# Fitting a Minibinder to a Four-Helix Bundle

How does a small protein grip a surface where nonpolar side chains lie among charges and hydroxyl groups? Covering the nonpolar ones is favorable, but each polar group taken out of water needs a new partner. That is the problem posed by our target, a four-helix bundle protein from Bacillota.

Here is the target: MSSPLGDKSKAFALEIIKICNEVKRSKRESVLTNQLIRSGTSIGANIREAFYGHSRADFVAKLQIALKECAESEYWLELLIESEYYNDSAILEQCVEMKKLLISSINTAKKNMK

And here is our starting minibinder, 66 residues long: MSEEIKEMAEKLISFFDDLVENAKKVGVSEKSIQSLKDSGNGVIDYVIDHPDDEEGVELIRKIFFP

Folding the sequences together gives this model.
Amino acid sequence: MSSPLGDKSKAFALEIIKICNEVKRSKRESVLTNQLIRSGTSIGANIREAFYGHSRADFVAKLQIALKECAESEYWLELLIESEYYNDSAILEQCVEMKKLLISSINTAKKNMK
Amino acid sequence: MSEEIKEMAEKLISFFDDLVENAKKVGVSEKSIQSLKDSGNGVIDYVIDHPDDEEGVELIRKIFFP
Repeated sequence: MSSPLGDKSKAFALEIIKICNEVKRSKRESVLTNQLIRSGTSIGANIREAFYGHSRADFVAKLQIALKECAESEYWLELLIESEYYNDSAILEQCVEMKKLLISSINTAKKNMK
Repeated sequence: MSEEIKEMAEKLISFFDDLVENAKKVGVSEKSIQSLKDSGNGVIDYVIDHPDDEEGVELIRKIFFP
């Protein structure tokens, strides 16, 4: 059983790894890219944990952690793009789309926690 | 179909309708909206078609209706 959040977060993590390795190699930059790899791969890990949780509250809590990591990843990507270490905004658009999905999922789950 | 499964299916329908509506409000792409609809229908169909998968049904219940 697949989910849009699960599928997108895995695809995002793989693309982040690819991008960060390219930037490290071509620009010899590792401070921002190390931060981005950690936060970008943590999004999917927390989403996966949300689906294996024991309660609706645990599900929401894990998605909230994923959202925090997504927002952090967005910031690192903005810094990489604005500093011209990386010049393709497509990955930032993927990050924003995932953030929107997380927000809507969290809000829906909270609304139905009665 | 049991009353418990019927109630669960109805709640799942309501949950995914709300999820799609919330996703539209925040500007999720139409491609992703369709993926949410497909995933929701898959979950609902699974519960209806496999009510004897007690572990699978209980996992879905814990996630969506604690």

Every structure and binding outcome we discuss is a computer prediction, with no measurement behind it. Each step makes substitutions in the binder and compares the variant with the best design so far, which we call the template.

## 1. S29N

We begin in a binder loop, where Ser29 hydrogen-bonds to the target's Glu97 through both backbone and side chain. S29N is predicted to be deleterious. No reliable complex emerges; perhaps the longer amide cannot reproduce the hydroxyl's geometry.

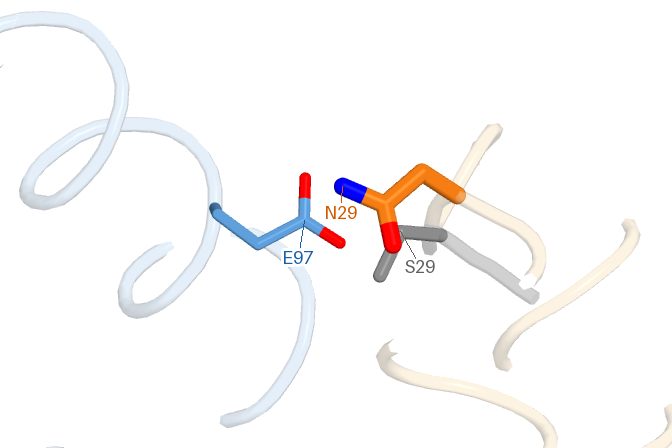
S29N beside target Glu97, with the old side chain in gray, the new in orange and the target in blue. Each close-up shows one of several predicted models, with close polar atoms joined by dashes; the text counts only contacts that most of the models share.

## 2. V26R

On binder helix 1, Val26 rests against the target's Lys100. Arginine here is predicted to be deleterious, and the binder's placement becomes uncertain. Repulsion between neighboring positive charges is a plausible cause.

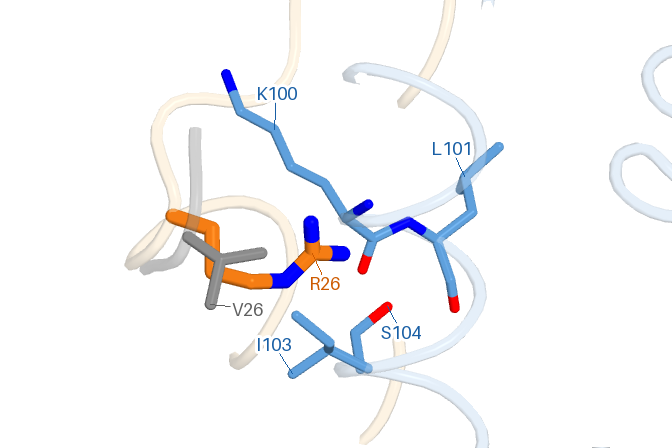
V26R overlaid on the template's pose, near target Lys100, Leu101, Ile103 and Ser104.

## 3. F15L and V26D

Now Val26, beside target Lys100, becomes aspartate, while Phe15, which meets target Thr108 from the same helix, becomes leucine. The pair is predicted to be deleterious. We have no trustworthy structure to inspect, and either substitution could be responsible.

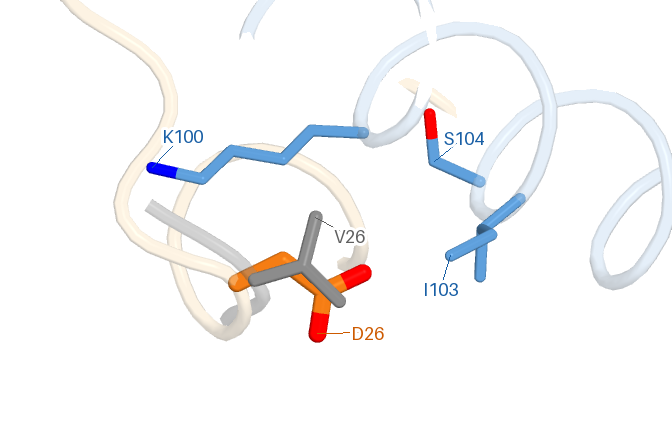
V26D superimposed on the template's pose, with target Lys100, Ile103 and Ser104.

## 4. G27A

The backbone of the binder's loop residue Gly27 hydrogen-bonds to target Lys100. Adding a methyl group is predicted to be deleterious, leaving no dependable binding mode. The loop may need a backbone conformation that glycine adopts more easily than alanine.

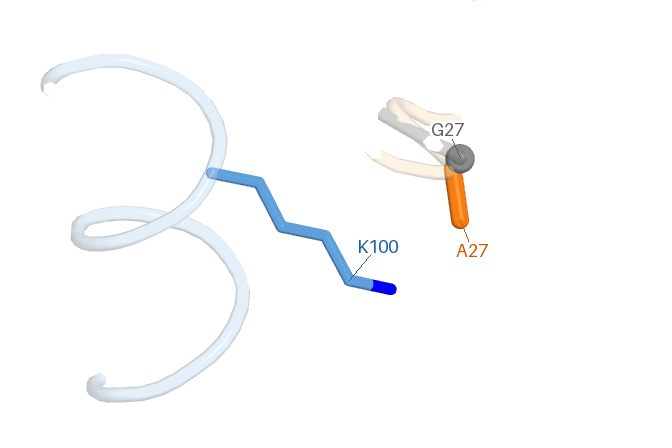
G27A laid onto the template's pose beside target Lys100.

## 5. S35F

Moving to binder helix 2, we find Ser35 against the target's Pro4. The prediction for phenylalanine is deleterious. The complex is too uncertain to interpret, though a rigid ring might crowd this spot.

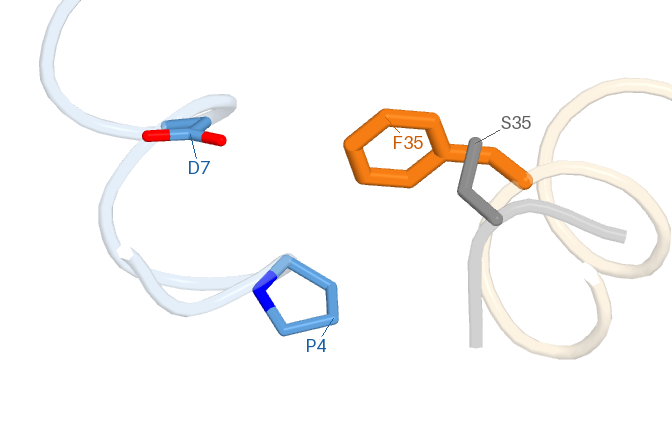
S35F with target Pro4 and Asp7.

## 6. S39W

One turn along, Ser39 touches target Pro4 and hydrogen-bonds to the backbone of target Ser2. Tryptophan is predicted to be strongly beneficial.

The hydrogen bond goes, but the indole spreads across the target's Met1, Ser3, Pro4 and Phe51, probably burying much more surface. Elsewhere, binder Ser32 gains contact with target Leu101, while binder Pro66 draws away from target Ser55 and Arg56. This variant becomes the template.

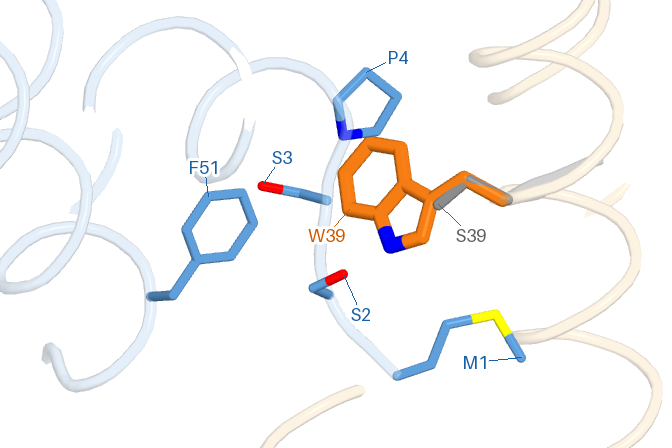
S39W among target Met1, Ser2, Ser3, Pro4 and Phe51.

## 7. L19T, S32Y and S35V

Leu19, on helix 1, lies against target Ser104, Ser105 and Thr108. On helix 2, Ser32 hydrogen-bonds to target Lys8 and Glu97 and touches Leu101, while Ser35 meets target Pro4. Together, the substitutions are predicted to be strongly deleterious. No credible pose remains. Tyrosine may overfill a small polar site, but we cannot separate the three effects.

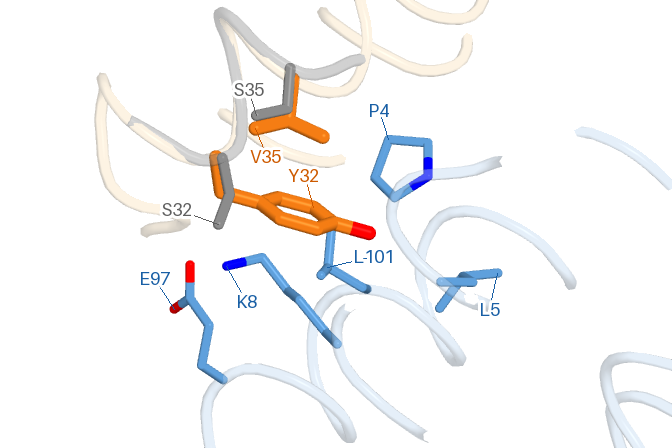
S32Y and S35V overlaid on the template's pose, with target Pro4, Lys8, Glu97 and Leu101.

## 8. W39Q

Here glutamine replaces the binder's Trp39, which covers target Met1, Ser3, Pro4 and Phe51. The predicted effect is strongly deleterious. Glutamine keeps only Ser3 and Pro4, suggesting that the nonpolar partners matter. Binder Ile60 picks up target Met1, but binder Lys62 loses target His54 and Arg56.

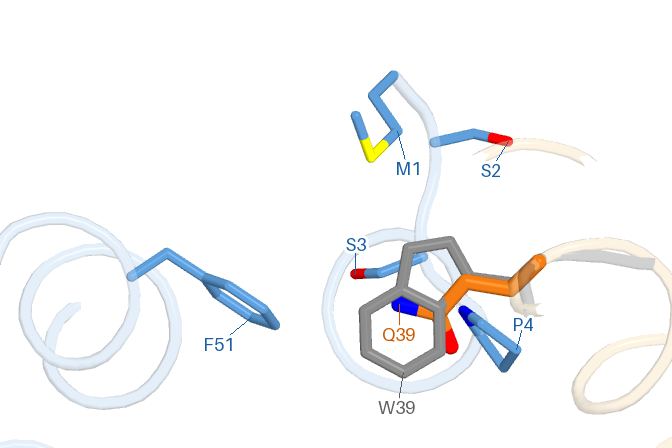
W39Q with target Met1, Ser3, Pro4 and Phe51.

## 9. F15Y and F65V

Phe15 touches target Thr108, whereas Phe65, on binder helix 3, only grazes target Arg56. This pair is predicted to be beneficial, and both substitutions enter the template. Tyr15 reaches target Ala109 and Asn112 as well as Thr108, while Val65 stays marginal. The broader contact may help, although neither change is tested alone.

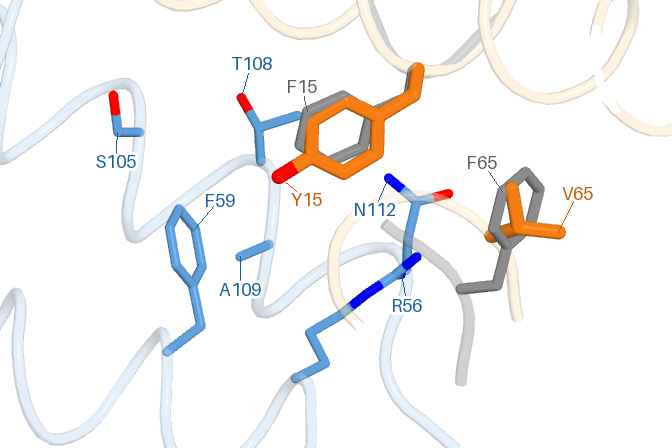
F15Y and F65V with target Arg56, Thr108, Ala109 and Asn112.

## 10. N22Y, G27Y and F64V

Asn22, on helix 1, touches target Ser104 and hydrogen-bonds to Thr108. The backbones of binder Gly27 and Phe64 bond to target Lys100 and Arg56, respectively. Changing all three is predicted to be strongly deleterious, with no convincing arrangement of the chains. Given step 4, losing glycine is a reasonable suspect, though the others may contribute.

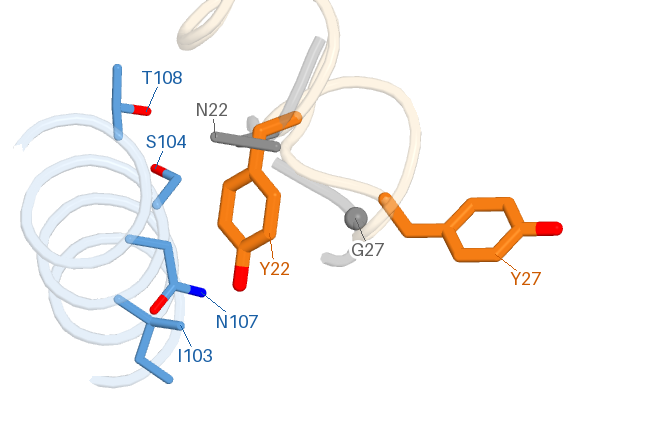
N22Y and G27Y placed on the template's pose, near target Ile103, Ser104, Asn107 and Thr108.

## 11. W39V, G42W and I63W

On helix 2, Trp39 covers the target's N-terminus and Phe51, and Gly42 brushes target Met1. On helix 3, Ile63 contacts target Phe51 and Phe59, its backbone bonding to Arg56. The combination is predicted to be strongly deleterious.

Val39 retains only target Pro4. Both new tryptophans reach Met1, and Trp63 keeps Arg56 and adds a hydrogen bond to Phe51's backbone, but loses Phe59. Rings added nearby apparently fail to make up for the lost packing.

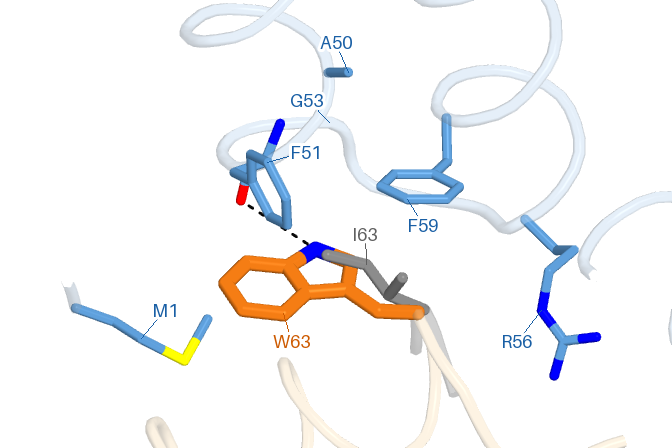
I63W with target Met1, Phe51, Arg56 and Phe59.

## 12. Y15F and K62N

Tyr15 lies against target Thr108, Ala109 and Asn112; Lys62, on helix 3, shares a backbone hydrogen bond with target Arg56. The prediction is neutral, so the template stands. Phe15 trades Asn112 for Arg56, while Asn62 keeps the backbone bond and also touches and hydrogen-bonds to target His54. The effects may be small, or may cancel.

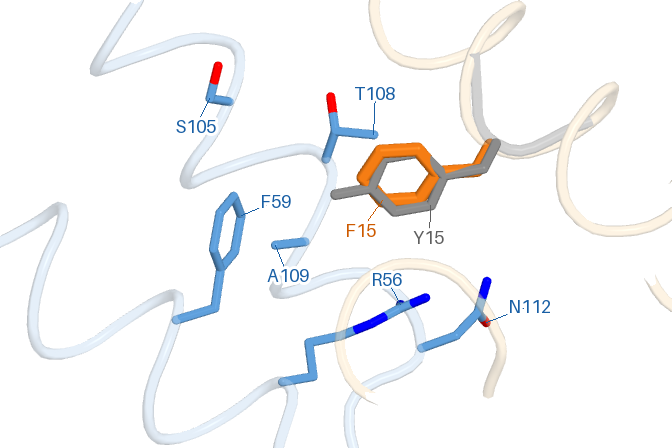
Y15F with target Arg56, Thr108, Ala109 and Asn112.

## 13. N22D, V26E and S29T

Recall that Asn22 meets target Ser104 and Thr108, Val26 target Lys100, and Ser29 target Glu97. This trio is predicted to be neutral and is not kept.

Asp22 adds a salt bridge to target Lys111, Glu26 shifts to target Ile103 and Ser104, and Thr29 preserves the Glu97 bonds. However, binder Leu19 loses Ser104 and binder Gly27 loses its Lys100 bond, possibly offsetting the gains.

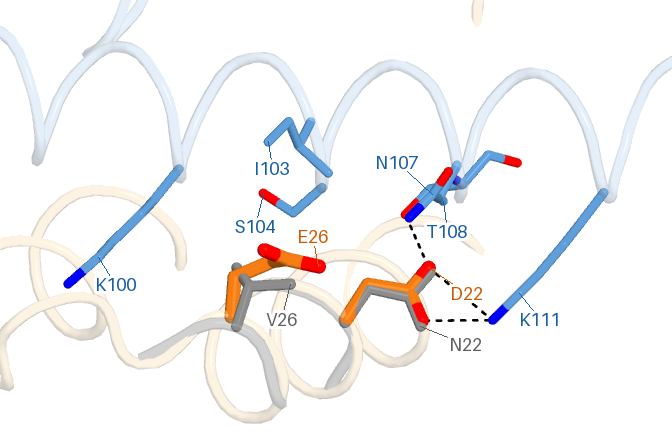
N22D and V26E with target Lys100, Ile103, Ser104, Thr108 and Lys111.

## 14. S35E, L59K and P66D

Ser35 sits on target Pro4. Leu59, on helix 3, scarcely reaches target Phe51, and the terminal Pro66 only skims target Arg56 and Asn112. These substitutions are predicted to be beneficial, and all are carried forward.

Glu35 keeps Pro4 and forms a salt bridge with target Lys8, Asp66 bonds through its backbone to Arg56, and Lys59 remains peripheral. The new polar contacts plausibly help, but the credit belongs to the group.

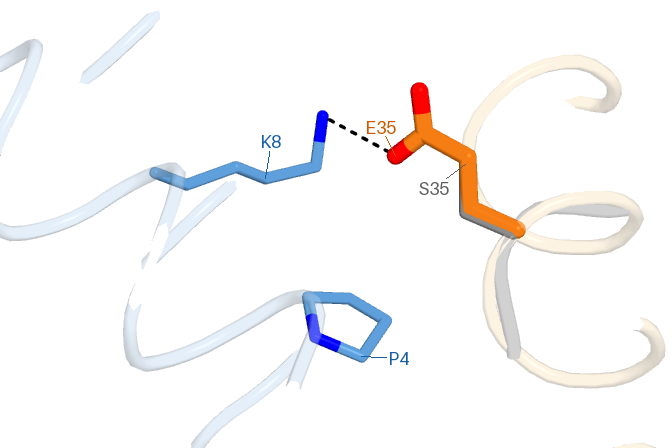
S35E with target Pro4 and Lys8.

## 15. F64I

Phe64, on helix 3, engages target Arg56 through its backbone. Isoleucine is predicted to be deleterious. Yet that bond survives, and binder Trp39 regains contact with target Met1, so the contacts do not explain this result.

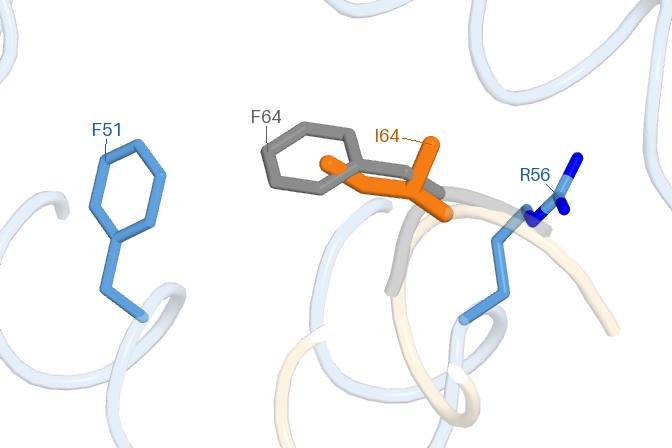
F64I with target Phe51 and Arg56.

## 16. D18L

Asp18, on helix 1, forms a salt bridge with target Lys111. Swapping in leucine is predicted to be neutral, and we keep aspartate. Leu18 leans on target Thr108 and Lys111, while binder Val65 loses a backbone bond to target Arg56. Packing may roughly repay the lost polar interactions.

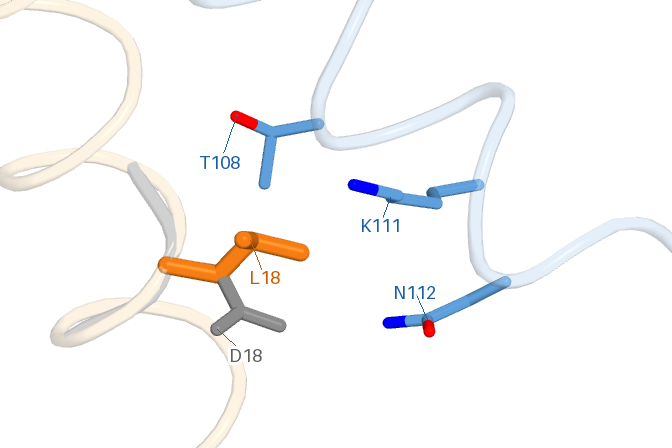
D18L with target Thr108, Lys111 and Asn112.

## 17. N22D

Now Asn22, against target Ser104 and Thr108, changes alone. Aspartate is predicted to be neutral, leaving the template unchanged. It keeps both partners and forms a salt bridge with target Lys111, but binder Asp18 loses its own, and binder Lys25 comes near that positive charge. The bridge seems simply to have moved.

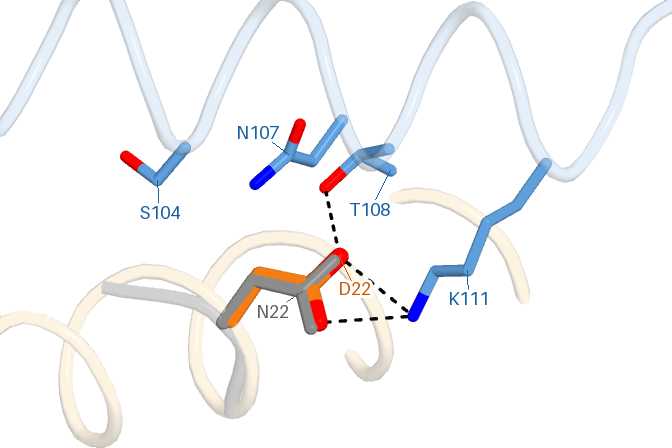
N22D with target Ser104, Thr108 and Lys111.

## 18. K62R

Binder Lys62 pairs backbone to backbone with target Arg56. For arginine the predicted effect is neutral, so lysine stays. Arg62 adds packing and a hydrogen bond with target His54, but the preserved backbone pairing may be what counts here.

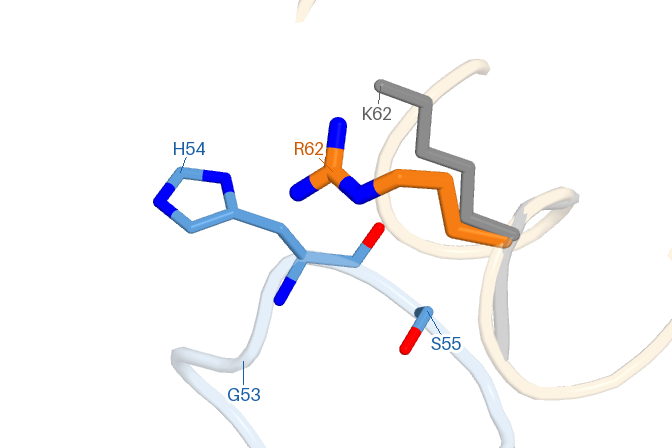
K62R with target Gly53, His54 and Ser55.

## 19. E10K, S29T and W39F

Glu10, on helix 1, has no lasting target contact; Ser29 bonds to target Glu97; and Trp39 covers target Ser3, Pro4 and Phe51. The set is predicted to be neutral and is not adopted. Thr29 maintains the Glu97 bonds, and Phe39 gives up Phe51 but spans target Met1 through Pro4. Both likely conserve the useful chemistry, a hydroxyl and an aromatic face.

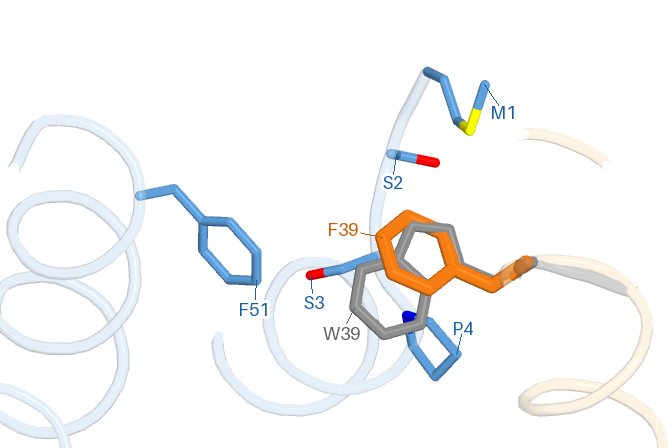
W39F with target Met1, Ser2, Ser3, Pro4 and Phe51.

## What this target wants

The best design is the template from step 14, carrying F15Y, S35E, S39W, L59K, F65V and P66D. It is predicted to be far better than the start, with a confidently modelled interface.

Its sequence is: MSEEIKEMAEKLISYFDDLVENAKKVGVSEKSIQELKDWGNGVIDYVIDHPDDEEGVEKIRKIFVD

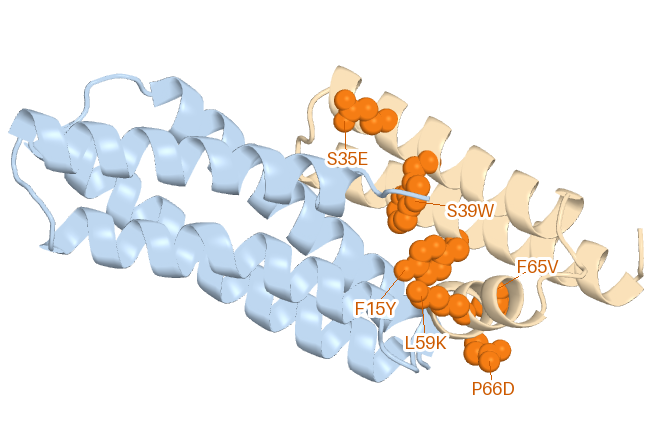
The final complex, with the target pale blue, the binder pale orange and side chains that differ from the start as orange spheres.

Above all, the predictions favor an aromatic side chain at binder position 39, over the target's N-terminus. Tryptophan has the clearest support and phenylalanine appears tolerated, while serine and glutamine fare much worse.

Along the target helix from Glu97 to Asn112, the modelled binder places a ring at 15, leucine at 19 and a small hydrogen-bonding residue at 22. The predictions favor glycine at 27 and a small hydroxyl side chain at 29, with the binder's Ser32 also engaging target Glu97. Glutamate at 35 complements target Lys8, though its benefit is seen only in combination.

At the binder's C-terminus, Ile63 covers target Phe51 and Phe59, while the backbone of residues 62 to 66 holds target Arg56. Phenylalanine is preferred to isoleucine at 64.

The predictions argue against arginine at 26, asparagine at 29 and phenylalanine at 35, and extra contacts with target His54 or Lys111 bring no clear gain. They favor a binder that covers the nonpolar patch with a ring and keeps its loop residues small and their hydrogen bonds intact.